Student: How does the starting design sit on its target, a bacterial UPF0033 domain-containing protein?

Target: MADVKVDKSIDARGSYCPGPLMELIKSIKGAEVGSVIEVLSSDLGSAKDIPEWVAKVGHELVYNEKASDGEYWRIAVKKVK

Starting antibody Fv: VH: EVQLQQSGAELVKPGASVKLSCTASGFTLYSYIMHWVKQRPEQGLEWIGRINLRGGNIKYDPKFQGKATITADTSSNSAYLQLSSLTSEDTAVYYCSRNTGGVPLDYWGQGTLVTVSA VL: DIQMTQSPSSLSASLGGKVTITCKASQDLYIILAWYQHKPGKGPRLLIHYASDLEPGIPSRFSGSGSGRDYSFSISNLEPEDIATYYCLQVMDGHTFGGGTKLEIK

Tutor: Every structure and outcome here is a computer model's prediction, with no laboratory measurement behind it. H: and L: mark the binder's heavy and light chains, each numbered sequentially, and unprefixed residues are the target's.

The light chain lies against the target's helices. In CDR-L1, L:Tyr30 packs against Ile25 and Lys29, hydrogen-bonds to Lys29 and makes a backbone hydrogen bond with Trp53. L:Ile31 rests on Trp53, Lys56 and Val57, and L:Ile32 on Leu21 and Trp53. In CDR-L2, L:Tyr50 lies against Glu52 and Trp53 and bonds to the backbone of Asp49, while Lys56 makes a hydrogen bond with L:Ser52 and a salt bridge with L:Asp53. L:Met92 of CDR-L3 meets Met22. From the heavy chain, H:Ile33 and H:Asn57 touch Tyr16 in a target loop.

Student: What happens with H:R54D and L:I32A together?

Tutor: The pair is predicted to weaken binding greatly. H:Arg54 only grazes Ser42 and Leu44, whereas L:Ile32 covers Leu21 and Trp53, and after the swaps no reliable pose emerges. Alanine may leave that hydrophobic patch bare, but the charge reversal could contribute too.

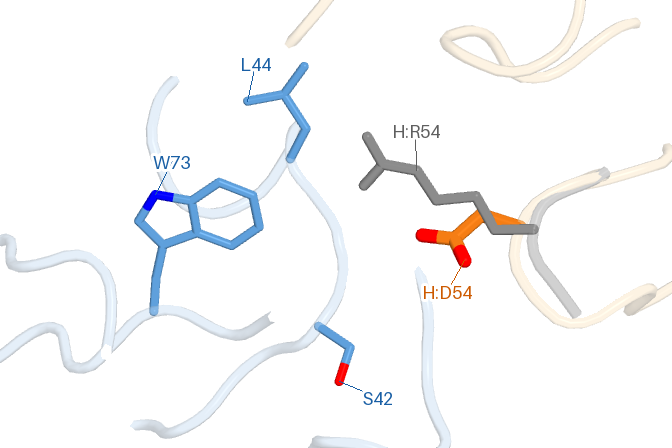
H:R54D near Ser42, Leu44 and Trp73, overlaid on the earlier pose, with the old side chain gray, the new one orange and target residues blue. In every panel, a dashed line is a polar contact in that particular model; the description keeps to bonds found in a majority of the models.

Student: And L:I32Y alone?

Tutor: This too is predicted to weaken binding sharply, and the model cannot place the antibody with confidence. Tyrosine's ring is plausibly too bulky for the space isoleucine occupies beside Leu21 and Trp53.

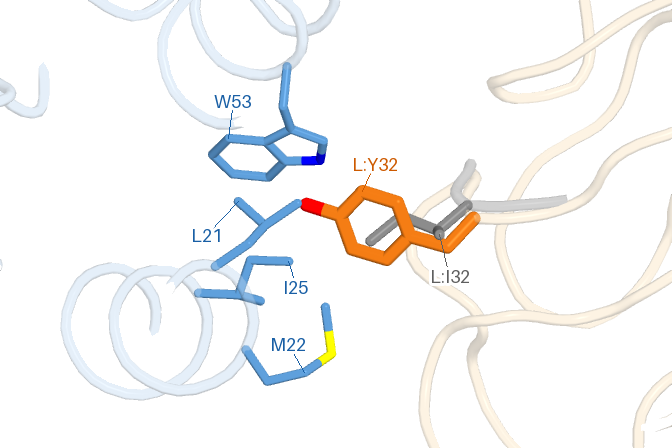
L:I32Y overlaid on the earlier pose, with Leu21, Met22, Ile25 and Trp53.

Student: What does L:D53R do?

Tutor: It is predicted to weaken binding. The aspartate pairs with Lys56, and with arginine the pose becomes uncertain. Putting a positive charge beside a lysine probably turns attraction into repulsion.

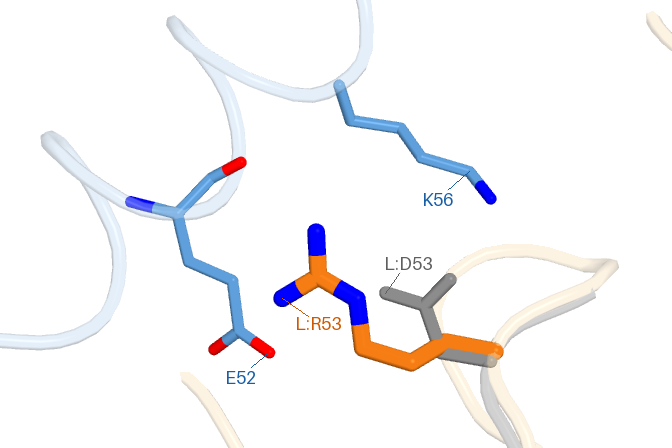
L:D53R overlaid on the earlier pose, beside Glu52 and Lys56.

Student: How about L:I31V with L:I32T?

Tutor: Predicted binding stays about level, so the starting design remains the template, the best so far on which swaps are made. L:Val31 keeps Lys56 but gives up Trp53 and Val57, and L:Thr32 only brushes Trp53. Meanwhile L:Met92 picks up Ile25, which may compensate. Threonine also branches at its beta carbon, like isoleucine, and may preserve enough of the shape.

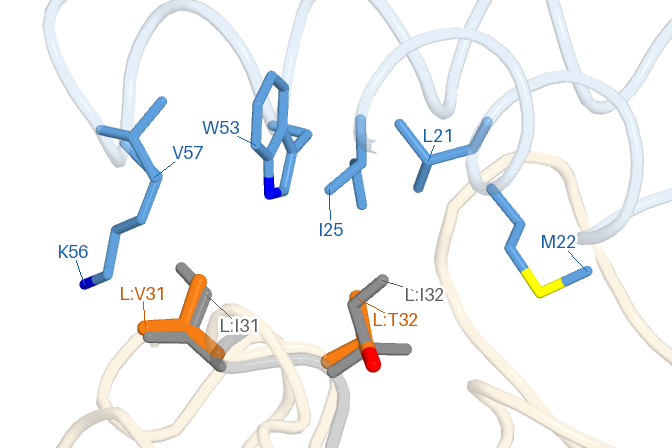
L:I31V and L:I32T with Leu21, Met22, Ile25, Trp53, Lys56 and Val57.

Student: And L:I31V with L:M92I?

Tutor: Together they are predicted to strengthen binding greatly, and this design becomes the template. L:Val31 sits only lightly against Trp53, Lys56 and Val57, while L:Ile92 packs on Met22 as the methionine does. Elsewhere, L:Tyr30 gains Met22 and H:Arg50 hydrogen-bonds to the backbone of Cys17. The shorter side chains may let the antibody settle more snugly, though neither swap is tested alone.

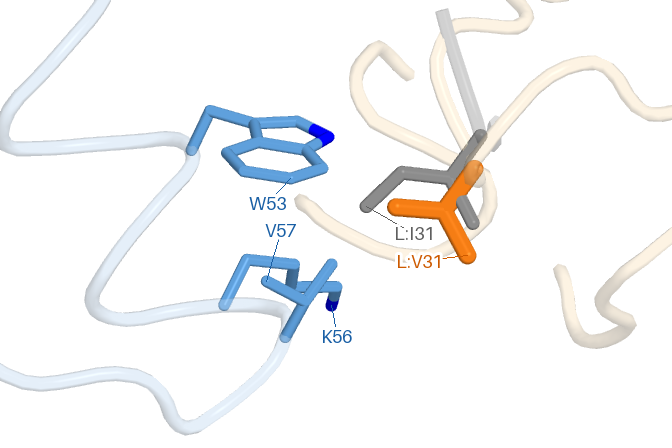
L:I31V with Trp53, Lys56 and Val57.

Student: On that template, what does L:I32G do?

Tutor: It is predicted to weaken binding severely. L:Ile32 rests on Trp53 here, and with glycine no trustworthy pose remains. Removing the side chain probably exposes the tryptophan and loosens the loop.

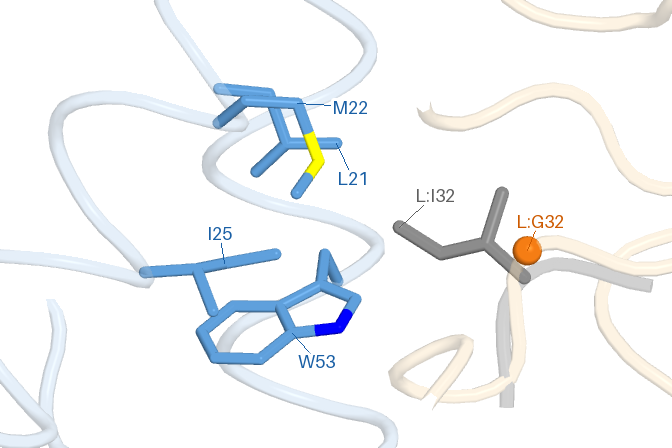
L:I32G overlaid on the earlier pose, with Leu21, Met22, Ile25 and Trp53.

Student: What about H:T100R?

Tutor: That swap is predicted to weaken binding. The threonine, in CDR-H3, skims Gly45 and Lys48, while arginine finds no lasting partner. L:Tyr50 gains packing on Trp53, but the H:Arg50 bond to Cys17 goes. A long cation may be unwelcome so near Lys48.

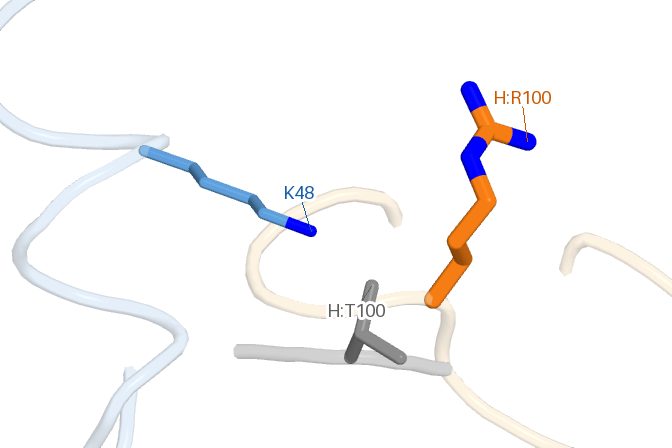
H:T100R beside Lys48.

Student: And L:I92L?

Tutor: Although the two are isomers, the swap is predicted to weaken binding markedly. Leucine packs against Ile25 instead of Met22, and L:Tyr30 loses Met22 as well. New contacts, H:Arg54 with Tyr16 and L:Ile32 with Ile25, do not make up for it. Moving the branch one carbon outward seems to spoil the fit around Met22.

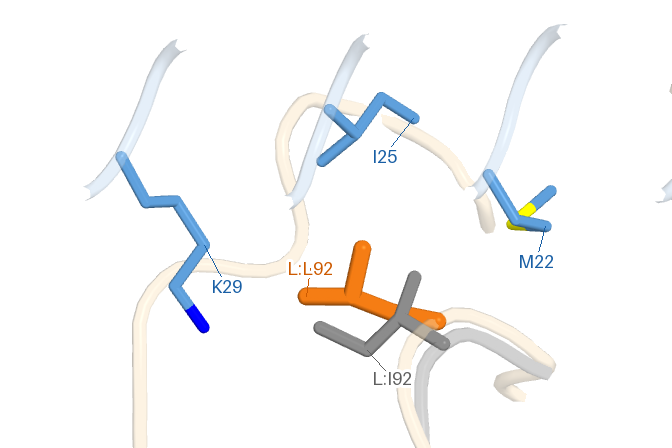
L:I92L with Met22, Ile25 and Lys29, the old binder overlaid on the new pose.

Student: How does L:Y30F fare?

Tutor: It is predicted to leave binding essentially unchanged, and the template keeps tyrosine. Phenylalanine loses the hydrogen bond to Lys29 and the packing on Trp53, but retains Met22, Ile25 and the backbone bond with Trp53. The hydroxyl appears dispensable, perhaps because water can satisfy a lysine just as well.

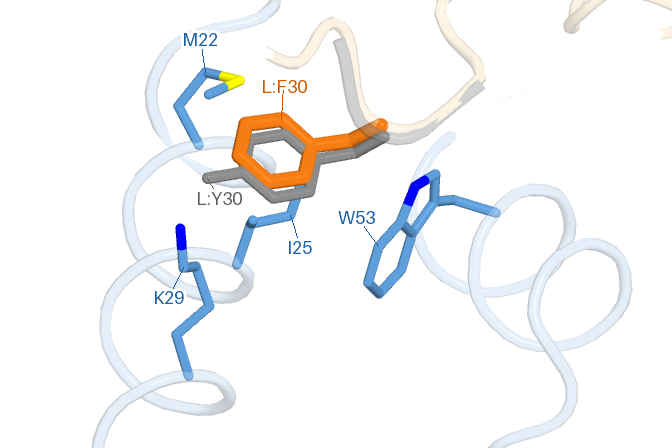
L:Y30F with Met22, Ile25, Lys29 and Trp53.

Student: What about H:N52Y with H:G101A?

Tutor: The combination is predicted to weaken binding. H:Tyr52 packs against Tyr16, which the asparagine only grazes. H:Gly101 lightly touches Cys17, Gly45 and Asp49, and alanine trades Cys17 for an equally faint contact with Lys48. The H:Arg50 bond to Cys17 disappears. Either addition of bulk could be nudging the heavy chain out of place.

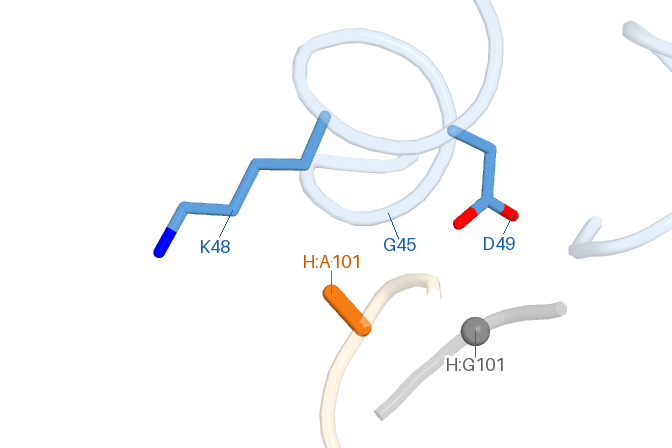
H:G101A with Gly45, Lys48 and Asp49, the old binder overlaid on the new pose.

Student: And H:V103S with L:I32G?

Tutor: They are predicted to weaken binding drastically. The template's H:Val103 just reaches Asp49 and its L:Ile32 packs on Trp53, while the variant has no dependable pose. L:I32G does that on its own, so we learn little about the serine.

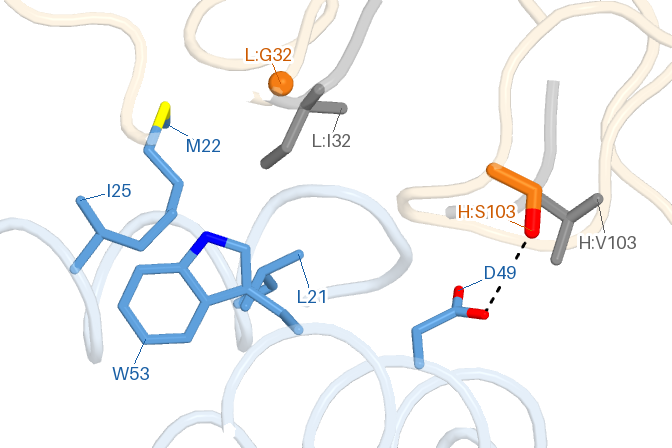
L:I32G and H:V103S with Leu21, Met22, Ile25, Asp49 and Trp53.

Student: What does L:D53Q do?

Tutor: Glutamine is predicted to weaken binding. The salt bridge to Lys56 vanishes with no stable contact replacing it, L:Tyr50 comes off Lys56, and H:Arg50 lets go of Cys17. Since both a neutral and a positive replacement do worse, the negative charge itself probably matters.

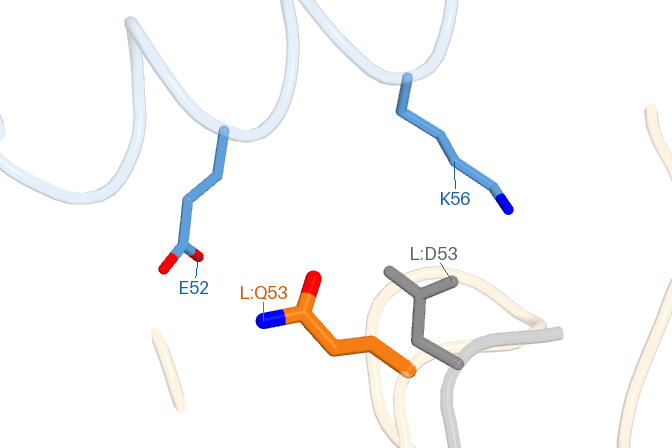
L:D53Q beside Glu52 and Lys56.

Student: And H:G55V?

Tutor: Predicted binding hardly moves, and the template stays. Valine packs against Tyr16, which glycine scarcely reaches, but H:Asn57 loses its own contact with that ring. It looks like an even exchange within CDR-H2.

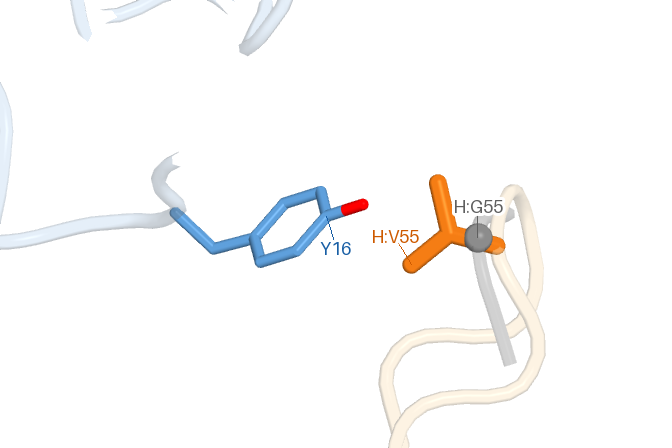
H:G55V beside Tyr16.

Student: What about H:I33Q?

Tutor: This swap is predicted to strengthen binding, and it joins the template. H:Ile33, in CDR-H1, touches Tyr16 in the starting design but has no consistent contact in the template it is swapped from. Glutamine hydrogen-bonds to the backbone of Cys17, while H:Arg50 gives up its bond there. A loop's exposed backbone offers polar groups that an amide can engage and isoleucine cannot, and glutamine may be better placed for this than the arginine.

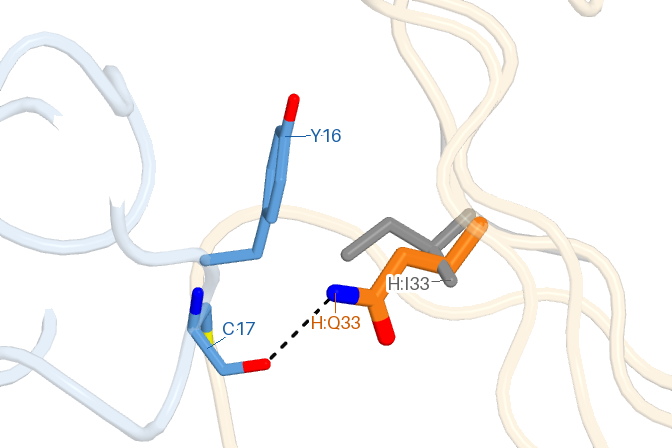
H:I33Q with Tyr16 and Cys17.

Student: How does L:V91Y fare?

Tutor: It is predicted to weaken binding. Valine and tyrosine both make only glancing contact with Pro18, so the ring adds nothing there, and L:Tyr30 loses Met22. The extra bulk may disturb neighboring loops.

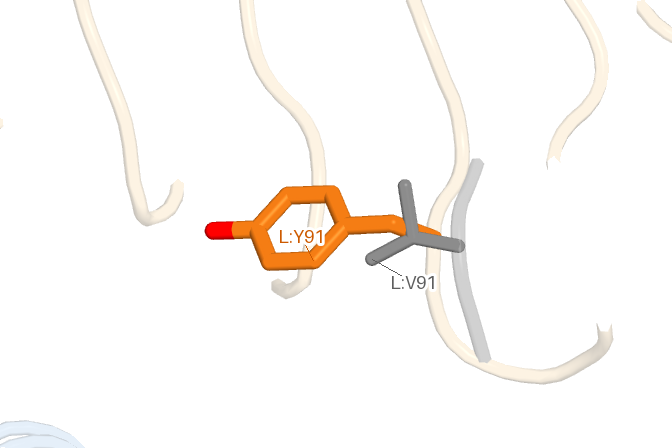
L:V91Y, with no target residue close enough to be drawn.

Student: And H:G55M with L:Y30I?

Tutor: These are predicted to weaken binding substantially. H:Met55 goes well beyond glycine's slight touch, packing on Ser15, Tyr16 and Asp43, and H:Arg50 packs and hydrogen-bonds with Tyr16. However, H:Asn52 loses Tyr16 and L:Tyr50 loses Lys56. L:Ile30 keeps Met22, Ile25 and the backbone bond with Trp53, but no longer packs on Lys29 or Trp53 or bonds to Lys29. Phenylalanine has much the same contacts at no apparent cost, so those losses alone are a poor explanation. The missing ring or the long methionine could be responsible.

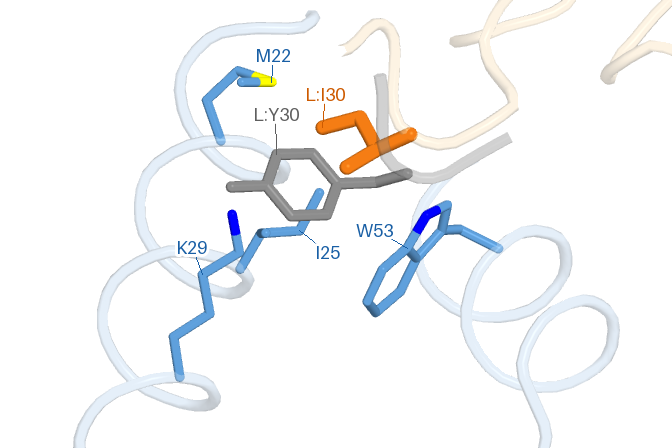
L:Y30I with Met22, Ile25, Lys29 and Trp53.

Student: What does L:V31N do?

Tutor: Asparagine is predicted to weaken binding. It packs on Lys56, where valine lightly touches Trp53, Lys56 and Val57. Elsewhere H:Arg54 gains Ser42, and backbone hydrogen bonds link H:Gly101 to Gly45 and H:Val103 to Asp49. These added contacts do not account for the result, though a polar amide may be a poor neighbor for Trp53 and Val57.

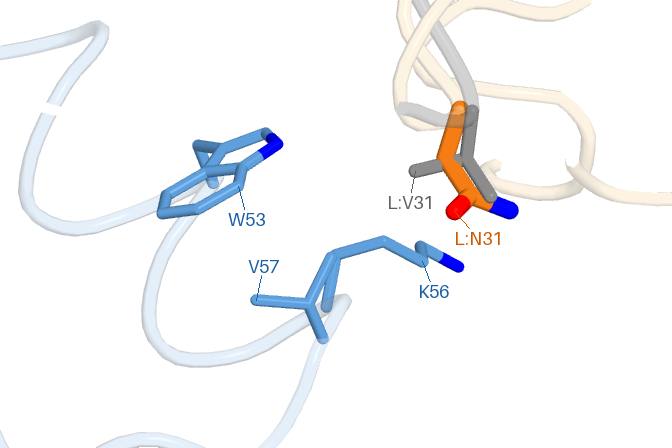
L:V31N with Trp53, Lys56 and Val57.

Student: And L:H95P?

Tutor: It is predicted to make little difference to binding, so the histidine stays. Neither residue holds a contact with the target, and CDR-L3 apparently tolerates proline here.

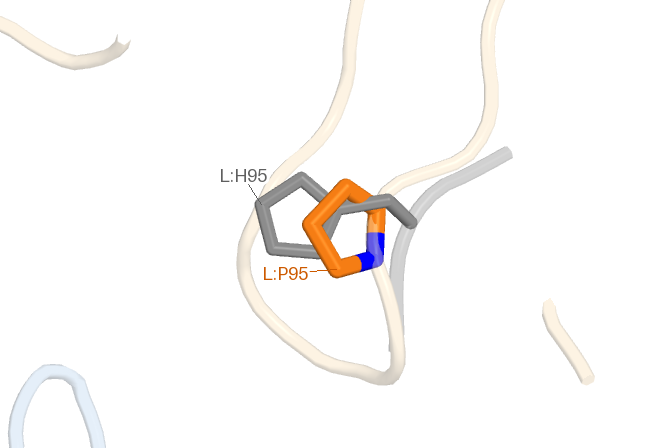
L:H95P, with no target residue near enough to be shown.

Student: Which design comes out best overall?

Tutor: The one carrying L:I31V, L:M92I and H:I33Q. It is predicted to bind far more strongly than the starting design, and its interface is modelled with confidence.

Final design: VH: EVQLQQSGAELVKPGASVKLSCTASGFTLYSYQMHWVKQRPEQGLEWIGRINLRGGNIKYDPKFQGKATITADTSSNSAYLQLSSLTSEDTAVYYCSRNTGGVPLDYWGQGTLVTVSA VL: DIQMTQSPSSLSASLGGKVTITCKASQDLYVILAWYQHKPGKGPRLLIHYASDLEPGIPSRFSGSGSGRDYSFSISNLEPEDIATYYCLQVIDGHTFGGGTKLEIK

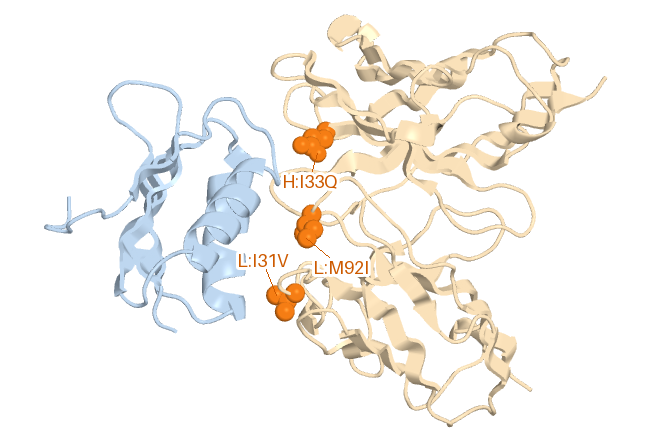
The whole final complex, with the target pale blue, the binder pale orange and side chains that differ from the start as orange spheres.

Student: So what does this target want from a binder?

Tutor: The predictions favor closely fitted nonpolar side chains over Met22, Ile25 and Trp53. That means an aromatic ring at L:30, with its hydroxyl optional, and a medium-sized, beta-branched residue at L:32, where isoleucine is the best-supported choice. They also favor valine at L:31 combined with isoleucine at L:92.

Around that patch they favor specific polar partners. Lys56 is held by the negative charge of L:Asp53, supported by L:Ser52 and L:Tyr50, which also lies against Glu52. The backbone of Cys17 suits a hydrogen bond from H:Gln33, while H:Asn52 and H:Asn57 rest on Tyr16. Extra packing on that tyrosine brings no predicted gain in these designs.

The predictions argue against glycine or tyrosine at L:32, leucine at L:92, asparagine at L:31, tyrosine at L:91, arginine at H:100 and any loss of the negative charge facing Lys56. Throughout, they favor matching shape and charge over simply adding contacts.